Client: The target is precorrin-6A/cobalt-precorrin-6A reductase from Bacillota.

Its sequence is: DKLHIVVDETEAADLAGKLAKENNNHVYLTTGSKTMHIIAKSEALKDCEVWTRILPTAEVLHMMEDLNVSPKRIVAVQGPFSYDMNRIMFHDTKASVVVLKNSG

The starting nanobody is: QVQLQESGGGLVQPGGSLRLSCIASGRTDEFQIVGWFRQVPGKERTFVSGIDWRDGTTYYVNSVKGRFTISRDRAKNTVYLQMNSLKPEDTAVYYCAALLVRGTDVYWGQGTQVTVSS

Predicted complex (target, then binder):
Amino acid sequence: DKLHIVVDETEAADLAGKLAKENNNHVYLTTGSKTMHIIAKSEALKDCEVWTRILPTAEVLHMMEDLNVSPKRIVAVQGPFSYDMNRIMFHDTKASVVVLKNSG
Amino acid sequence: QVQLQESGGGLVQPGGSLRLSCIASGRTDEFQIVGWFRQVPGKERTFVSGIDWRDGTTYYVNSVKGRFTISRDRAKNTVYLQMNSLKPEDTAVYYCAALLVRGTDVYWGQGTQVTVSS
């Protein structure tokens, strides 16, 4: 009952950081290829505990290293995802904010 | 594909109530969370409320807690937003949104206008 959902649009990183700081500072990013952009540009996310869901490839992991993302907060997995997998990830990251990819 | 159709918007005085409905068709067995976003001109859509399609867990942004109630009827593929104690700052276009399981993709309805004015 404390989960907030942000869809990746203009200013999504700022909104996500602001909402997370009003709650428990935990953010879960599921934005795929846009994760690097969100992390790199966001002052609002700087002090948050940010979990990322990314493709499990060497190229993407190198990008996470360049951004200094902790391996402890990386979920490296390729879809498709099940209902239960999504539910567990939303809860186990303790995220007060989940950032989703806009499908359009 | 997913189709979402909103209804129930309108003009109401401060303190009033409205009930929004969203009827879904297509791929409803793949829904993770269904809910509502709202948008004021010139700004991005922001989350209002959501409901886990299967277990019924509800989520609300802080500014609407206690005033808005989300519910769903899976037999009718419909999600509802009961909006009570409406304030002028609730004025916006309200969009129904469905988060699907597989790619964590979000699909949108066309929106319904809610106007709260004295």

Consultant: Every structure and binding outcome here is a computed prediction, not a measurement.

Client: What happens with G103T in the binder's CDR3?

Consultant: Computed binding goes up sharply. Glycine only grazes target R53, and threonine adds just a light touch on target F81. Further along the loop, binder V106 gains backbone hydrogen bonds with target K101 and S103, and binder Y107 settles against that serine. Threonine is less flexible than glycine, so it may favor a loop shape that makes these contacts. G103T joins the parent sequence, the best design so far, on which each new change is made.

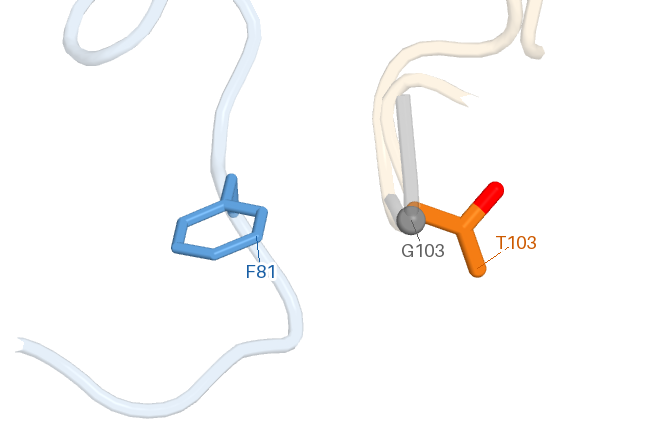
G103T near target F81, with the old side chain in gray, the new one in orange and the target in blue. Each close-up shows one of several predicted models, with close polar atoms joined by dashes; a bond that most other predictions lack is treated as absent in the text.

Client: And R102V, next door?

Consultant: That design ranks worse. Like arginine, valine rests against target P80 and forms a backbone hydrogen bond with target F81, so the contacts don't explain the drop. The parent sequence keeps R102.

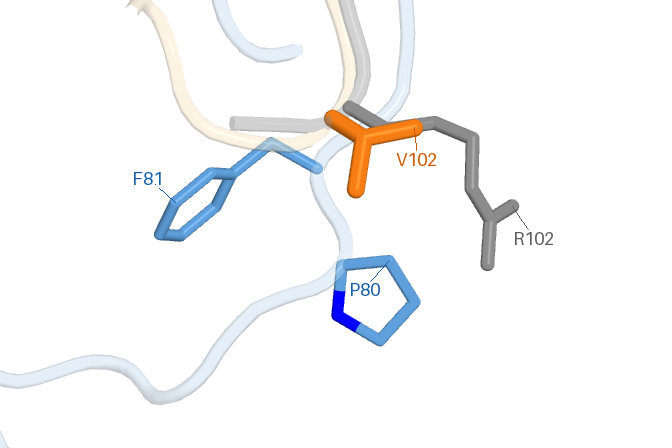
R102V beside target P80 and F81.

Client: What about V101A in the same loop?

Consultant: It is predicted to be advantageous. Alanine gives up valine's contact with target S82 but still lies against target Y83, and its backbone still bonds to target N86. Binder D105 also gains a contact with target K101. A smaller side chain may let the loop sit more comfortably. V101A is carried forward.

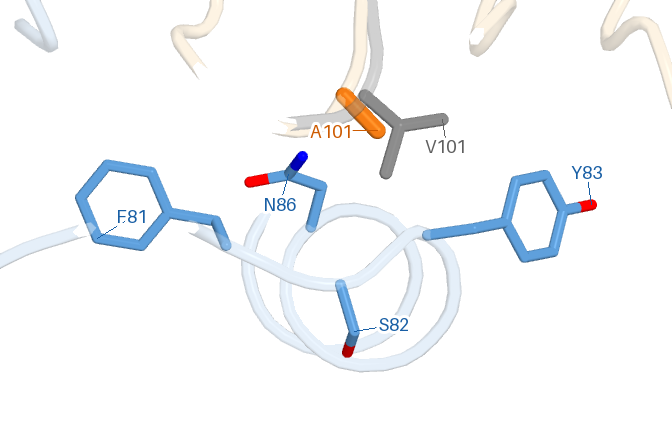
V101A among target F81, S82, Y83 and N86.

Client: How does R102L fare?

Consultant: It is far inferior by the score. Leucine retains arginine's contacts with target P80 and F81, but packing is lost between binder T104 and target R53, and between binder D105 and target K101. The cost may come from a shift in the neighboring stretch of CDR3.

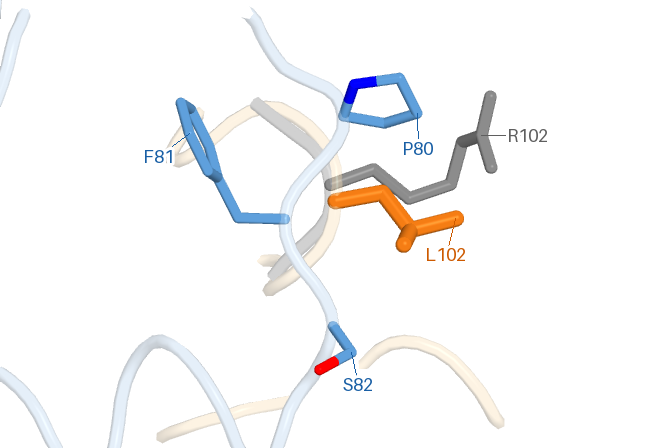
R102L with target P80, F81 and S82.

Client: What does Q32V do in CDR1?

Consultant: Computed binding goes down steeply. Glutamine nestles against target Y83 and N86, hydrogen bonding to N86 and to the backbone of Y83. Valine's side chain can form neither bond, which may explain the loss, but this design has no reliably modeled complex to check that against.

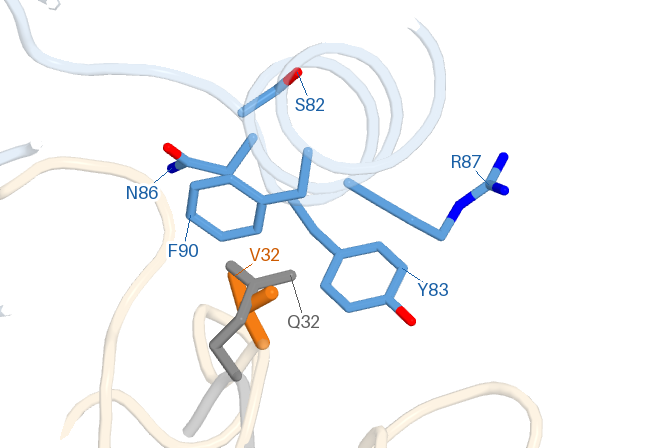
Q32V near target Y83, N86, R87 and F90.

Client: And R54Y in CDR2?

Consultant: It ranks far worse. In the parent sequence, arginine lies against the ring of target Y83. A rigid tyrosine may fit there less well than a flexible, positively charged chain, though the binder's placement becomes too uncertain to describe new contacts.

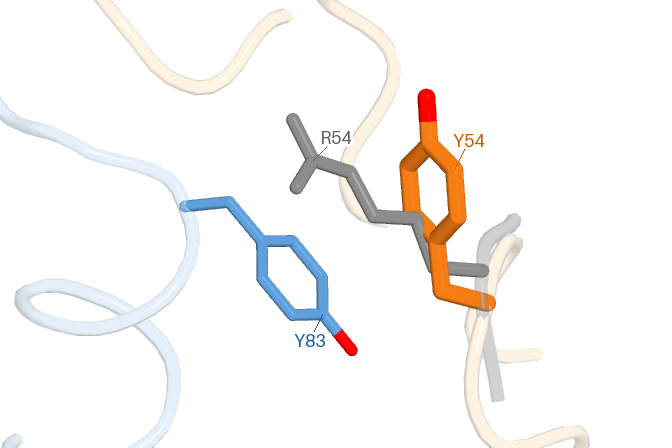
R54Y beside target Y83.

Client: Back in CDR3, what comes of R102Y?

Consultant: The change is predicted to be very damaging. Tyrosine keeps the contacts with target P80 and F81 and even reaches S82. However, binder T104 and D105 lose their packing against target R53 and K101, respectively, and binder V106 loses its backbone bond to that lysine. The extra local contact seems to come at the expense of the rest of the loop.

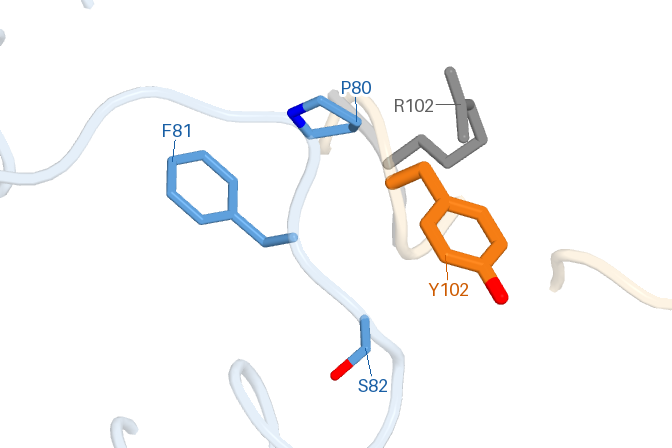
R102Y alongside target P80, F81 and S82.

Client: How does Q32F compare with the parent sequence?

Consultant: It is much inferior by the score. Phenylalanine offers a large nonpolar surface but cannot reproduce glutamine's hydrogen bonds to target Y83 and N86. With no dependable arrangement of the complex, that explanation remains an inference.

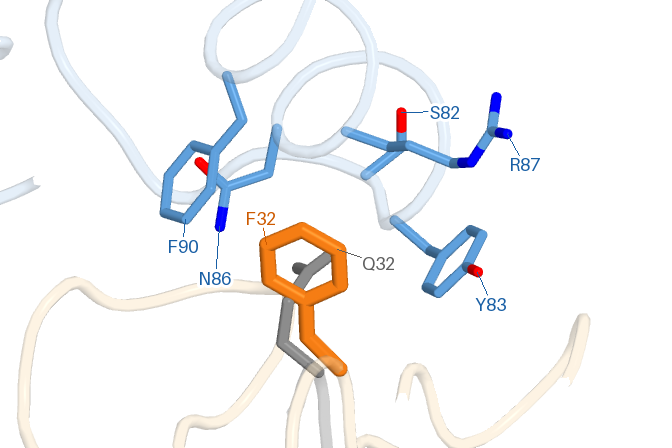
Q32F with target Y83, N86, R87 and F90.

Client: What about V106T in CDR3?

Consultant: Computed binding goes down. Valine touches two hydrophobic target residues, V7 and L100. Threonine has a similar shape, keeps the backbone bonds and adds a hydrogen bond to the backbone of target K101, but it loses target L100. This suggests that nonpolar packing is worth more here than another polar contact.

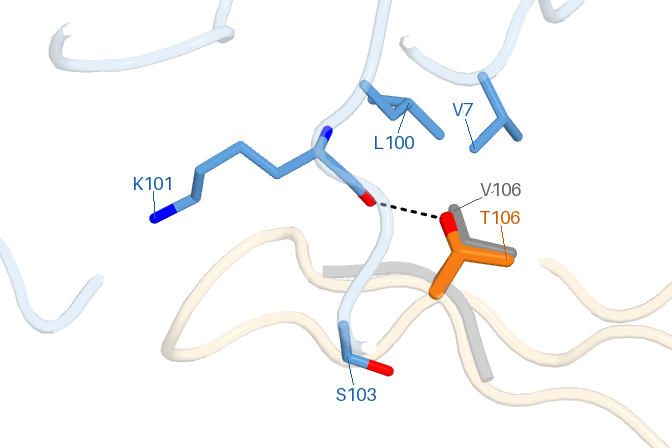
V106T among target V7, L100, K101 and S103.

Client: And I33V in CDR1?

Consultant: That design ranks much worse. Isoleucine sits against target I5, which valine, one carbon smaller, hardly reaches. A salt bridge also appears between binder D55 and target R87, while one between binder R45 and target E9 disappears. Poorer hydrophobic contact is a plausible cause, perhaps with a wider shift of the binder.

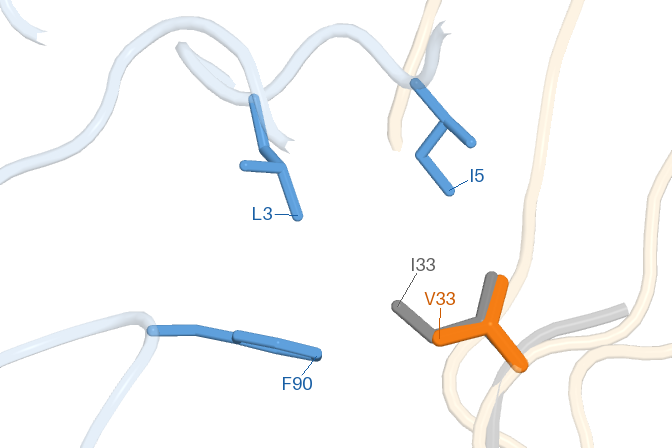
I33V near target L3, I5 and F90.

Client: What is the prediction for R54F?

Consultant: A large fall in computed binding. Phenylalanine removes the charge and flexibility that arginine presents to target Y83. Two aromatic rings can stack in principle, but this design yields no trustworthy geometry to suggest that these do.

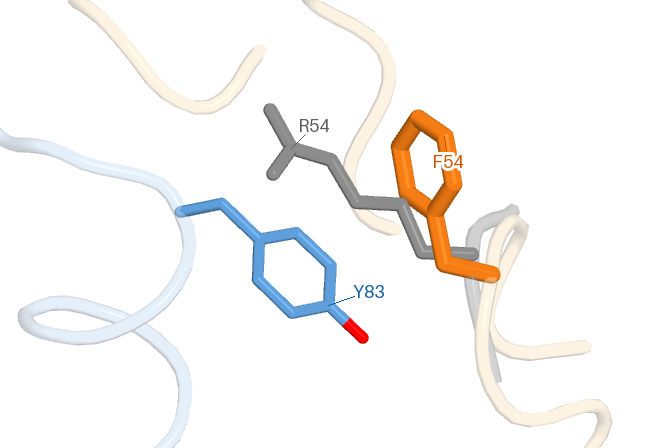
R54F next to target Y83.

Client: How does V106L do?

Consultant: It is superior by the score. Leucine preserves valine's contacts with target V7 and L100 and the backbone pairing with target K101 and S103, and its backbone gains a further hydrogen bond to that serine. The longer nonpolar side chain probably fills this hydrophobic patch better. V106L joins G103T and V101A in the parent sequence.

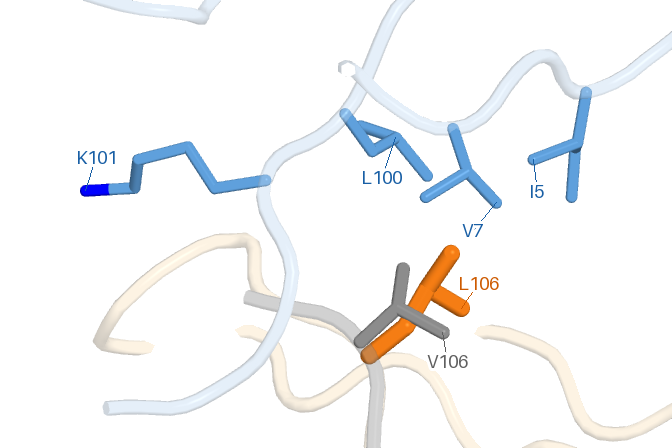
V106L among target I5, V7, L100 and K101.

Client: What happens with Q32Y?

Consultant: It is predicted to be strongly damaging. Tyrosine can form hydrogen bonds, but its hydroxyl sits at the end of a bulky ring, probably poorly placed to replace glutamine's bonds to target Y83 and N86. How this design would sit on the target is unresolved.

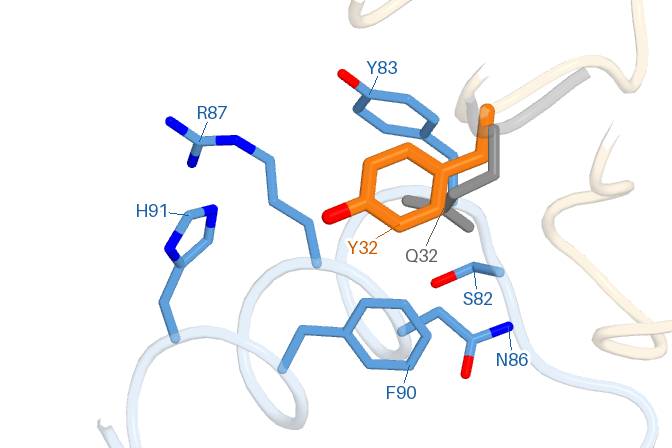
Q32Y near target Y83, N86, F90 and H91.

Client: And R102L, now that the parent sequence carries L106?

Consultant: It again ranks far worse. The contacts with target P80 and F81 persist. Binder D105 gains a hydrogen bond to target S103 and binder W108 meets target G104, but D105 leaves target K101 and binder L106 loses its extra bond to target S103. Every replacement tried for R102 keeps the local contacts yet ranks lower, so arginine's charge or its influence on the loop may matter.

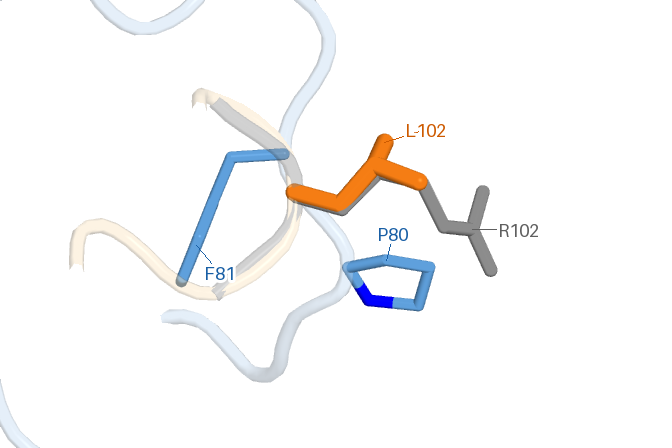
R102L beside target P80 and F81.

Client: What does T104D do in CDR3?

Consultant: Computed binding goes down a long way. Threonine both hydrogen bonds to target R53 and rests against it, whereas aspartate forms a salt bridge with it. Meanwhile, target K101 loses its contact with binder D105 and its backbone bond with binder L106, and binder E44 loses a hydrogen bond to the backbone of target E11. The charge pair apparently cannot repay those losses, or the cost of stripping water from aspartate.

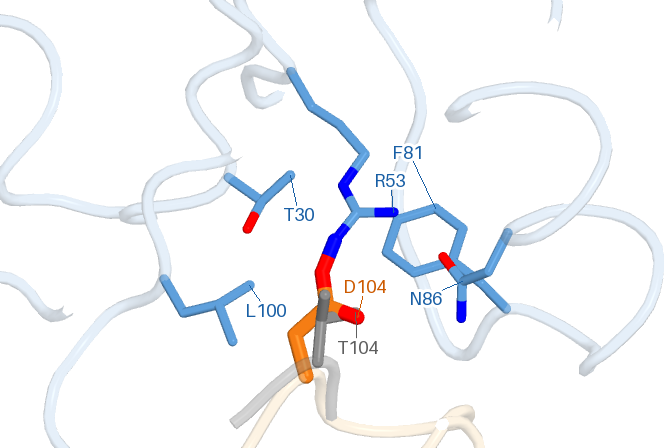
T104D with target T30, R53, F81, N86 and L100.

Client: How about R54H?

Consultant: The design is far inferior by the score. Histidine still lies against target Y83, and target S103 merely trades a hydrogen bond from binder L106 for one from binder D105. Those contacts don't account for so large a drop. Histidine is shorter than arginine and mostly neutral, so reach or charge may be what is missing.

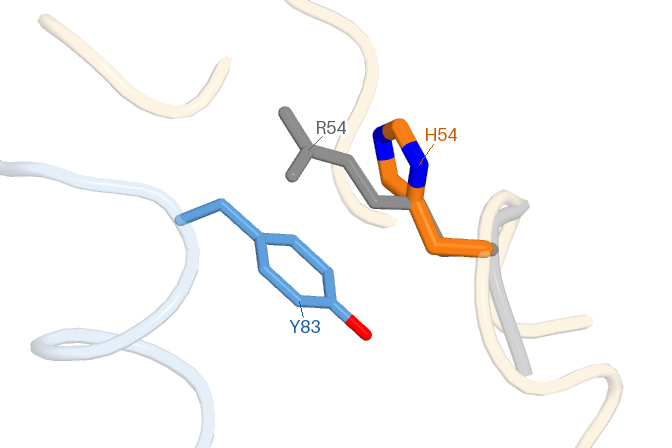
R54H alongside target Y83.

Client: And R54G?

Consultant: It is predicted to be highly damaging. Without a side chain, the position keeps only a faint contact with target Y83. The backbone of binder D55 bonds to that tyrosine and binder D105 forms a salt bridge with target K101, while binder E44 loses packing against target E11. The gains seem not to replace arginine, whose positive charge beside an aromatic ring could explain its lead over all the alternatives tried.

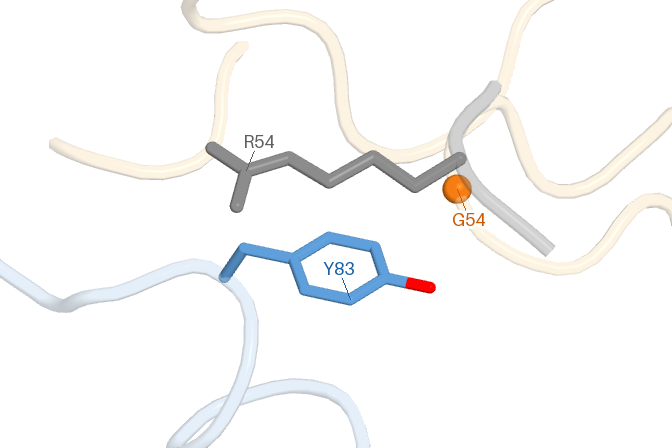
R54G near target Y83.

Client: What comes of Q32L?

Consultant: It ranks far worse. Leucine is close to glutamine in size but lacks the amide that bonds to target Y83 and N86. As with the other changes here, no credible bound structure emerges. Together they suggest that the site needs both glutamine's shape and its polarity.

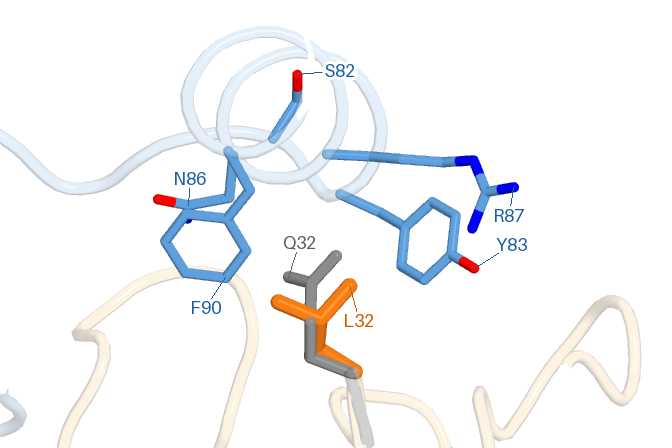
Q32L among target Y83, N86, R87 and F90.

Client: How does I33L fare?

Consultant: Computed binding goes down. Leucine has the same atoms as isoleucine but branches differently, and it exchanges a solid contact with target I5 for glancing ones with target I5 and F90. Taken with I33V, this implies that shape matters here as well as hydrophobicity. The parent sequence keeps I33.

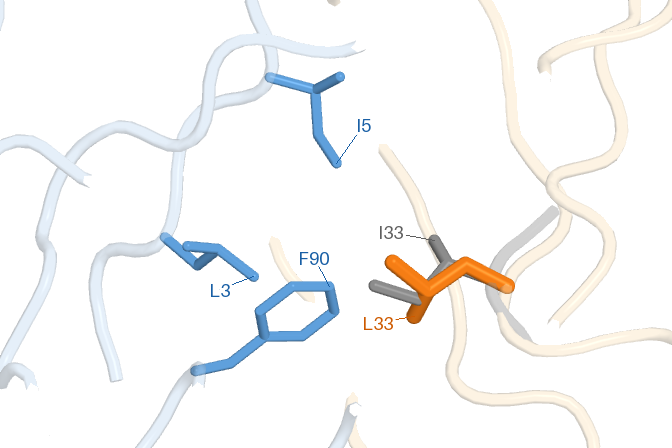
I33L with target L3, I5 and F90.

Client: Which design is best overall?

Consultant: The one combining V101A, G103T and V106L. It ranks far better than the start, and its interface is modeled with confidence.

Its sequence is: QVQLQESGGGLVQPGGSLRLSCIASGRTDEFQIVGWFRQVPGKERTFVSGIDWRDGTTYYVNSVKGRFTISRDRAKNTVYLQMNSLKPEDTAVYYCAALLARTTDLYWGQGTQVTVSS

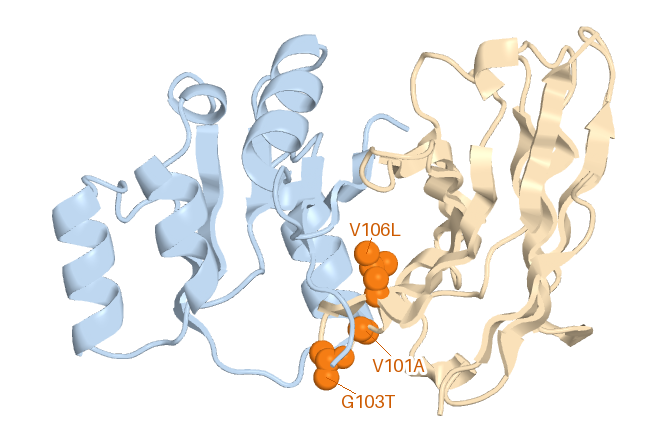
The whole final complex, with the target in pale blue, the binder in pale orange and the side chains that differ from the start as orange spheres.

Client: So what does this target want from a binder?

Consultant: Around target Y83 and N86, the predictions favor binder Q32 for its hydrogen-bonding amide, a long, positive arginine at binder position 54, and a small alanine over valine at 101. Binder D52 also bonds to target Y83, though no design tests it.

Along the binder's CDR3, they favor arginine at 102 beside target P80 and F81, threonine over glycine at 103, and neutral threonine at 104 against target R53. Binder position 106 does best with leucine, which covers target V7 and L100 while its backbone pairs with target K101 and S103.

Against target I5, isoleucine is preferred at binder position 33. The binder's aromatic framework residues F37, F47 and W108 cover the same target strand from H4 to V7, although their importance is also untested.

The predictions argue against nonpolar or aromatic replacements for binder Q32 and R102, rings or glycine at 54, valine or leucine at 33, aspartate at 104 and threonine at 106. They also caution against judging a change by one new contact, since an added hydrogen bond or salt bridge can accompany weaker computed binding when existing packing or backbone pairing is lost.